Researcher: The surface this antibody Fv covers is a largely hydrophobic patch of two helices and a loop, on a UPF0033 domain-containing protein from Alphaproteobacteria.

Target: MTENHSENTLDLSGLLCPLPVLKARKRLEGMAPGAILKVIATDPMSAIDMPHFCNEQGHELLDQQQHGPALIFRIRRS

Starting binder: VH: EVQLVQSGAEVKKPGSSVKVSCKASGYTSNFFIMHWVRQAPGQGLEWIGEIVFLLGTTNYNQKFKDRATLTVDKSTSTAYMELSSLRSEDTAVYYCARVAFLFETTKLQVIWGQGTLVTVSS VL: DIQMTQSPSSVSASVGDRVTITCKASQGDKVSNAWYQQKPGKSPKLLIYADHTLASGVPSRFSDSGSGTDFTLTISSLQPEDFATYFCQQRSDKSSTFGGGTKVEIK

Co-folded model of the target and the binder:
Amino acid sequence: MTENHSENTLDLSGLLCPLPVLKARKRLEGMAPGAILKVIATDPMSAIDMPHFCNEQGHELLDQQQHGPALIFRIRRS
Amino acid sequence: EVQLVQSGAEVKKPGSSVKVSCKASGYTSNFFIMHWVRQAPGQGLEWIGEIVFLLGTTNYNQKFKDRATLTVDKSTSTAYMELSSLRSEDTAVYYCARVAFLFETTKLQVIWGQGTLVTVSS
Amino acid sequence: DIQMTQSPSSVSASVGDRVTITCKASQGDKVSNAWYQQKPGKSPKLLIYADHTLASGVPSRFSDSGSGTDFTLTISSLQPEDFATYFCQQRSDKSSTFGGGTKVEIK
């Protein structure tokens, strides 16, 4: 079974708190449990509120990377 | 309830530095950004910069990037703004503002400090 | 940095009037708008933020419209407590700028 990152990518670059978390929440609500969402964000606040959101909602934060100004999160829908 | 208490007014000479503190009373969380904004007498608001309280990550208004330094002390719940090479045009009220997203209400919370007057005069 | 033009600089109005205040930013892609109210001697108060959302406790007579570079704050029926100075704020992921302010005064 193959995971396809391009189908579950949400680019939130340039968006500011609270929009990245709100849009990630909405996208995850529409995904099947166990599916993986890749989130791209550039708001520095996302470095703390995205992990906090995952913890509060029971989603699994699989990975968090920084590529220049961009933060990349991989979140498994609970 | 969270309140922000800023350090007292300061009178400074040109060329010196000032460090304004902003202490949170009433504990809730460290998941917020602290903004710094100033207002010259009778003038509008001017953004200085922001700091992610938990991480210390900063962004500055380009106008201030060579003179302003934002820091935090997590152990005392205090944020600091230091402005160096002061000039008379730096005379202003300096505000801190705490911006947090409250997951419980799905609302943005913005809380401002009372302001700190910094007067720069010879 | 974002350049902001806020107009008018002042408005003379009566209780019950509809008041509109406009802001124009030099860039509109990937920015967020907010509106603040400030009374003399007080800290600013958030009115509206991202996606036209009212802050907690703000009356429904306040609304905003627009997107991109152009935003308008509307007070649908001015009340005595609304005489204040209003500021727009545009934020990007790297910077923030306030408009020059609009003083709403009693006519």
């Amino acid at each position: 079974m193959t995971e396809n990152h391009s189908e579950n990518t949400l680019d939130l670059s340039g968006l500011l708190c609270p929009l990245p978390v709100l849009k990630a929440r909405k996208r995850l609500e529409g995904m099947a449990p166990g599916a993986i969402l890749k989130v791209i964000a550039t708001d520095p606040m996302s470095a703390i509120d995205m992990p906090h959101f995952c913890n509060e909602q029971g989603h699994e934060l699989l990975d968090q990377q920084q590529h220049g100004p961009a933060l990349i999160f991989r979140i498994r829908r609970s | 309830e969270v309140q922000l208490v800023q350090s007292g007014a300061e009178v400074k000479k040109p060329g010196s530095s000032v460090k304004v503190s902003c202490k949170a009373s009433g504990y809730t969380s460290n998941f917020f950004i602290m903004h710094w904004v100033r207002q010259a007498p009778g003038q509008g608001l001017e953004w200085i910069g922001e700091i992610v309280f938990l991480l210390g990550t900063t962004n500055y208004n380009q106008k201030f990037k060579d003179r302003a330094t934002l820091t935090v002390d997590k152990s005392t719940s205090t944020a600091y703004m230091e402005l160096s090479s002061l000039r008379s045009e730096d005379t202003a009220v300096y505000y801190c503002a705490r911006v947090a997203f409250l997951f419980e209400t799905t609302k943005l919370q913005v809380i401002w400090g009372q302001g700190t007057l910094v007067t720069v005069s010879s | 940095d974002i350049q902001m033009t806020q107009s008018p600089s002042s408005v003379s109005a009566s209780v019950g009037d509809r008041v509109t205040i406009t802001c124009k930013a030099s860039q509109g892609d990937k920015v967020s708008n907010a509106w603040y109210q400030q009374k003399p001697g007080k800290s600013p108060k958030l009115l509206i933020y991202a996606d036209h959302t009212l802050a907690s406790g703000v009356p429904s007579r306040f609304s905003d419209s627009g997107s991109g570079t152009d935003f308008t704050l509307t007070i649908s029926s001015l009340q005595p407590e609304d005489f204040a100075t209003y500021f727009c704020q545009q934020r990007s992921d790297k910077s923030s700028t306030f408009g020059g302010g609009t003083k709403v005064e009693i006519k």

Modeller: All structures and binding changes here are computed, not measured. Numbering is sequential along each chain. Binder residues carry VH or VL; the rest are the target's.

Researcher: Is VH I to F at position 33 an improvement over the start?

Modeller: No, it's a predicted setback. VH I33 rests against M45, and the variant has no reliable pose. The ring may be too bulky.

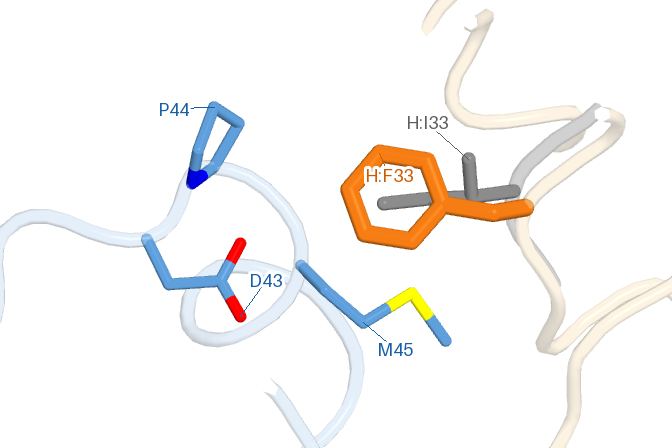
VH I to F at position 33, old side chain gray and new orange, with target D43, P44 and M45 blue. Throughout, dashed lines are the polar contacts of just the one model drawn; some don't hold up in repeat predictions, and the text doesn't count them.

Researcher: Could VH F to L at position 32, with VL K to S at 30 and R to Y at 91, cost some grip?

Modeller: Yes, the predicted grip loosens greatly. VL K30 hydrogen-bonds to the S13 backbone, VL R91 lies against L16, and VH F32 grazes M45 and I48. The variant cannot be placed confidently, so the cause is unclear.

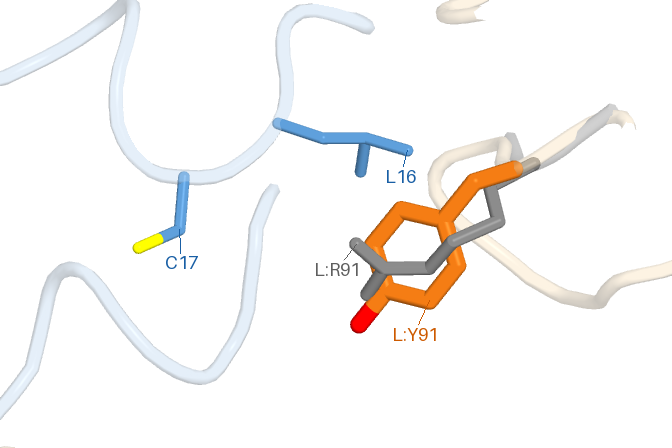
VL R to Y at position 91, overlaid on the earlier pose, near target L16 and C17.

Researcher: Does VH F to Y at position 32, with F to L at 103, damage the interface?

Modeller: No, binding is expected to hold. VH 32 stays peripheral, while VH L103 keeps H52 and F53 and trades V21 for E56.

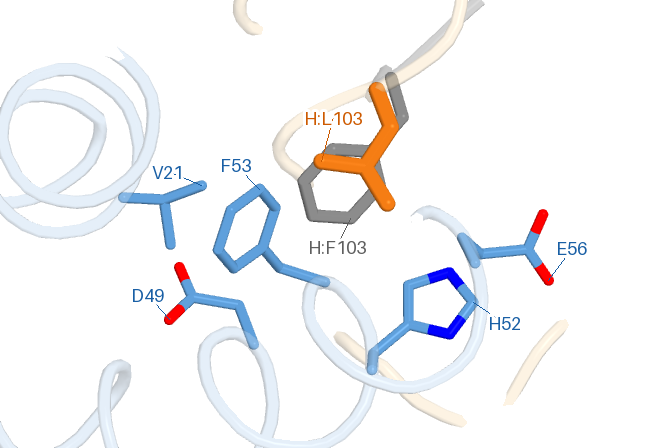
VH F to L at position 103, near target V21, H52, F53 and E56.

Researcher: Does VL K to Q at position 30 gain or lose affinity?

Modeller: Neither; predicted affinity is conserved. Glutamine still meets G14 but drops the S13 hydrogen bond, which therefore seems dispensable.

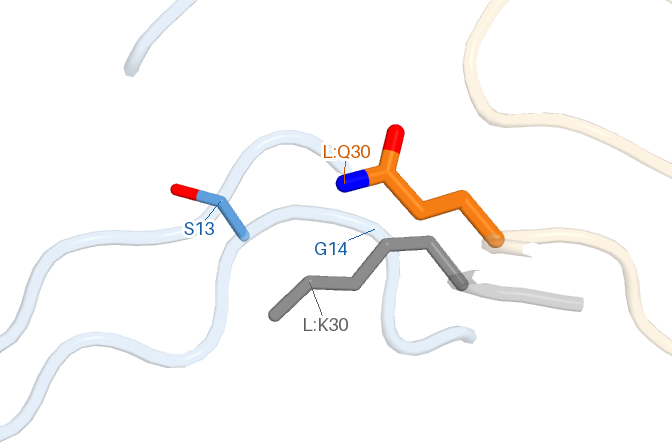
VL K to Q at position 30, near target S13 and G14.

Researcher: Describe binding with VH F to L at position 101.

Modeller: It is predicted to be much tighter, and this becomes the running best. The ring in CDR-H3 touches P18 and L22, whereas leucine reaches V21 and D49. VH F103 adds a D49 contact and a backbone hydrogen bond to Q57, though VL D93 loses its bond to T42. The smaller side chain may let the loop settle between the helices.

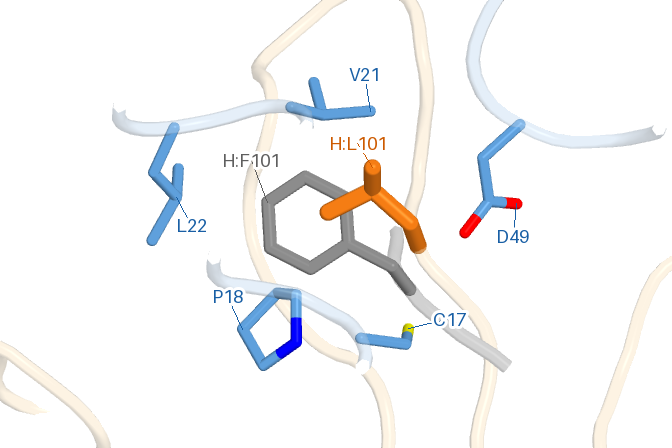
VH F to L at position 101, near target P18, V21, L22 and D49.

Researcher: Will VH F to S at position 32, with VL A to L at 50 and D to G at 93, engage the target more strongly?

Modeller: No, far less strongly, as modelled. VL L50 presses on L22 and K23, VL G93 only skims G14, and VH S32 has no stable contact. VH L55 leaves I48 and VH T57 leaves P44, suggesting the binder shifts.

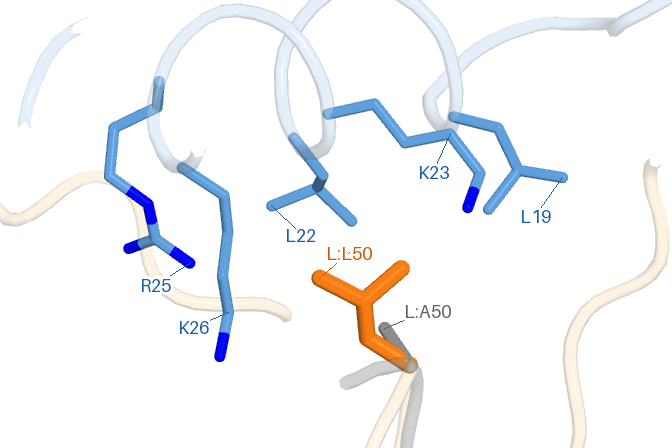
VL A to L at position 50, old binder overlaid on the new pose, near target L22 and K23.

Researcher: Is VH F to Y at position 32, with T to A at 106 and L to V at 108, an improvement?

Modeller: No, it's a large predicted setback. VH A106 gives up threonine's hydrogen bond to R25 and contact with F53. VH V108 keeps P18, but VL Y49 loses it, while VH 32 still grazes M45. Shrinking two side chains may leave the interface underfilled.

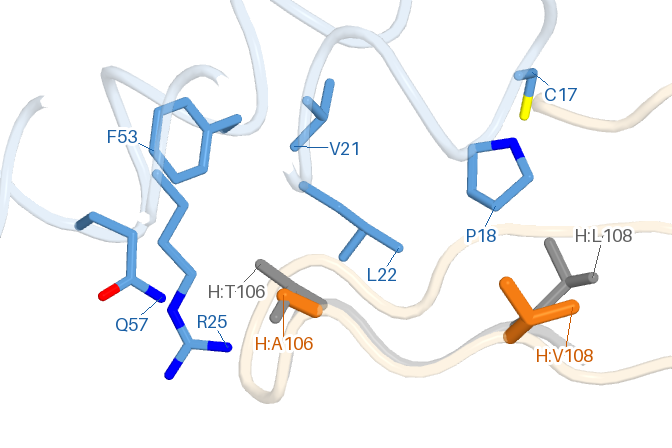
VH T to A at position 106 and L to V at 108, near target P18, R25 and F53.

Researcher: Could VH L to I at position 101, with T to Y at 106, cost some grip?

Modeller: Yes, the modelled grip loosens. VH I101 trades D49 for C17 and P18. VH Y106 covers more surface and hydrogen-bonds to Q57 instead of R25, while VH F103 loses its Q57 bond. These mixed changes don't clearly explain the loss.

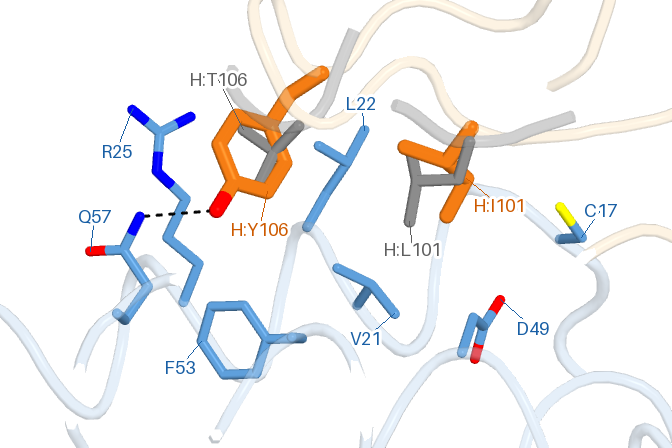
VH L to I at position 101 and T to Y at 106, near target V21, R25 and Q57.

Researcher: Can you tell me whether VH T to F at position 106, with VL S to Q at 32 and D to E at 51, damages the interface?

Modeller: No, it is predicted to benefit binding, and all three mutations carry forward. VH F106 loses the R25 hydrogen bond but spreads over L22, R25, F53 and Q57. The longer VL side chains reach what their predecessors hardly could: both meet L19, VL Q32 hydrogen-bonds to the L16 backbone, and VL E51 forms a salt bridge with K23. This step cannot separate their contributions.

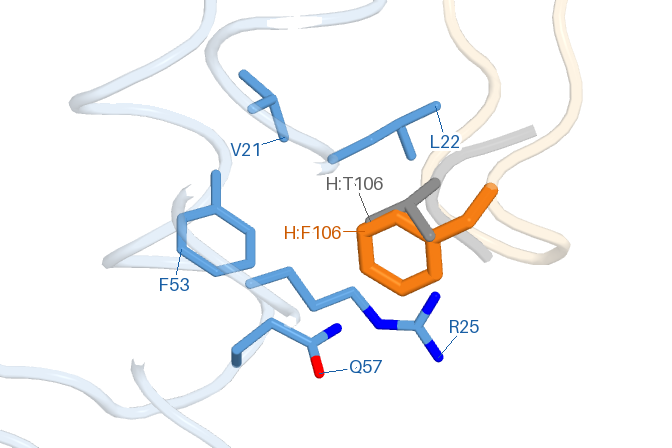
VH T to F at position 106, near target L22, R25, F53 and Q57.

Researcher: Explain whether VH F to R at position 31, with I to T at 33, gains or loses affinity.

Modeller: It gains predicted affinity and becomes the running best. Arginine's long stem keeps the ring's contacts with I48 and H52, while its charged tip pairs with D49 and hydrogen-bonds to H52. VH T33 only brushes M45. Either mutation could contribute.

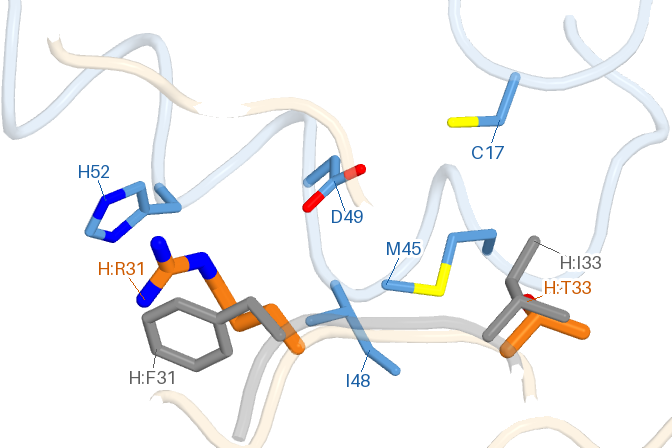
VH F to R at position 31 and I to T at 33, near target M45, D49 and H52.

Researcher: Describe binding with VH R to Q at position 31, F to R at 32 and F to L at 106.

Modeller: It is computed to be much weaker. VH Q31 loses D49 and H52, and VH L106 loses V21, F53 and Q57. VH R32 settles against M45 and I48, apparently without compensating.

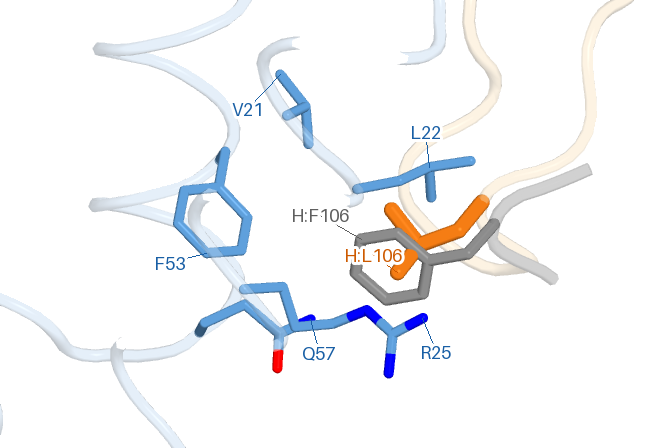
VH F to L at position 106, near target V21, L22, R25 and F53.

Researcher: Will VH L to I at positions 54 and 101, with F to Y at 103, engage the target more strongly?

Modeller: No, about as strongly, by prediction. VH I54 keeps I48, and VH I101 keeps P18 and V21. VH Y103 hydrogen-bonds to D49 as VH R31 loses its salt bridge there, perhaps an even exchange.

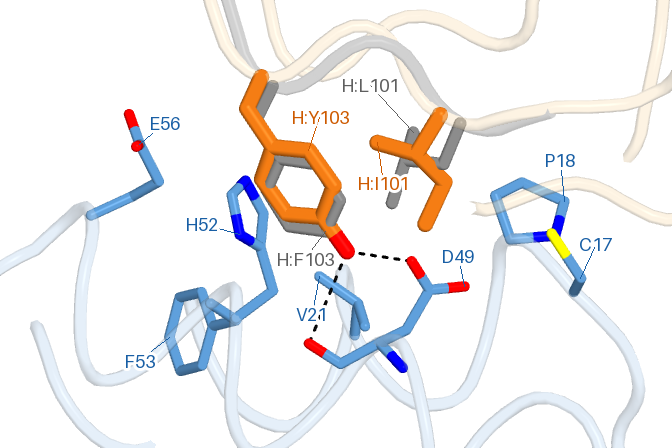
VH F to Y at position 103 and L to I at 101, near target V21, D49 and H52.

Researcher: Is VL S to D at position 92 an improvement over the running best?

Modeller: No, it's predicted to be on par. Both residues only skim L16, so the added charge probably matters little.

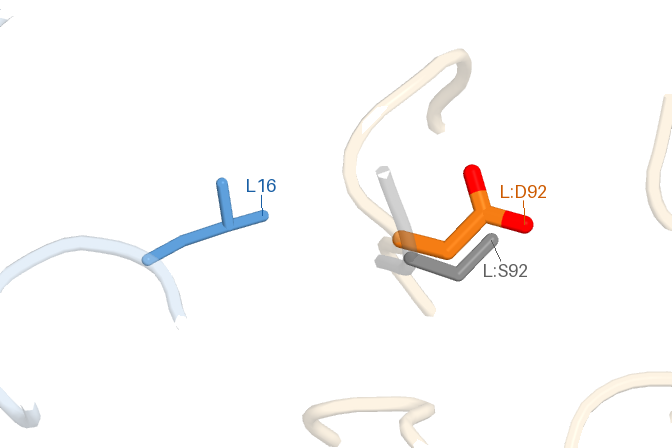
VL S to D at position 92, near target L16.

Researcher: Could VH L to F at position 101, with F to L at 103 and 106, cost some grip?

Modeller: No, the predicted grip stays as before. VH L106 retains only R25, VH L103 keeps H52 and F53, and the VH R31 salt bridge disappears. VH F101 picks up L22, but the contacts don't fully explain the tolerance.

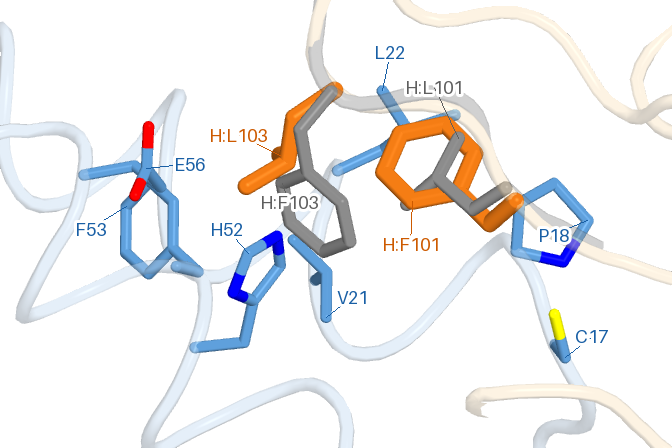
VH L to F at position 101 and F to L at 103, near target L22, H52 and F53.

Researcher: Does VH F to Y at position 106 damage the interface?

Modeller: No, binding is expected to hold. The ring still covers V21, L22, R25 and F53, and a hydrogen bond to Q57 brings no evident gain.

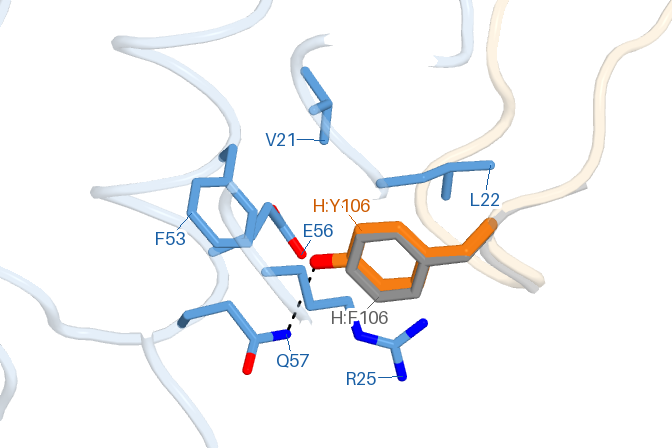
VH F to Y at position 106, near target R25, F53 and Q57.

Researcher: Which design is best overall?

Modeller: The one combining VH R31, T33, L101 and F106 with VL Q32 and E51. It is predicted to bind far better than the start, with a confidently modelled interface.

Its sequence: VH: EVQLVQSGAEVKKPGSSVKVSCKASGYTSNRFTMHWVRQAPGQGLEWIGEIVFLLGTTNYNQKFKDRATLTVDKSTSTAYMELSSLRSEDTAVYYCARVALLFETFKLQVIWGQGTLVTVSS VL: DIQMTQSPSSVSASVGDRVTITCKASQGDKVQNAWYQQKPGKSPKLLIYAEHTLASGVPSRFSDSGSGTDFTLTISSLQPEDFATYFCQQRSDKSSTFGGGTKVEIK

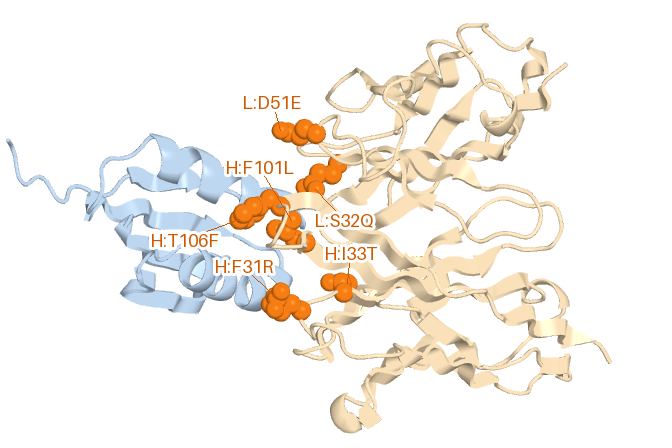
The final complex, target pale blue and binder pale orange, with mutated side chains as orange spheres.

Researcher: What does this target want from a binder?

Modeller: The predictions favor hydrophobic CDR-H3 side chains over P18, V21, L22 and F53. Leucine at VH 101 is the only gain isolated to one mutation, though isoleucine and phenylalanine pass in some combinations. VH 103 accepts a ring or leucine, and VH 106 either phenylalanine or tyrosine. VH L54 and L55 cover I48, and VH L108 covers P18.

Around that core, they favor long polar side chains: VH R31 by D49 and H52, VL Q32 at the L16 backbone, and VL E51 by K23. Extra hydrogen bonds alone guarantee nothing. They disfavor phenylalanine at VH 33 and, with less certain blame, combinations that shrink VH 106 and 108, enlarge VL 50, replace VH R31 or VL R91, or remove the ring at VH 32.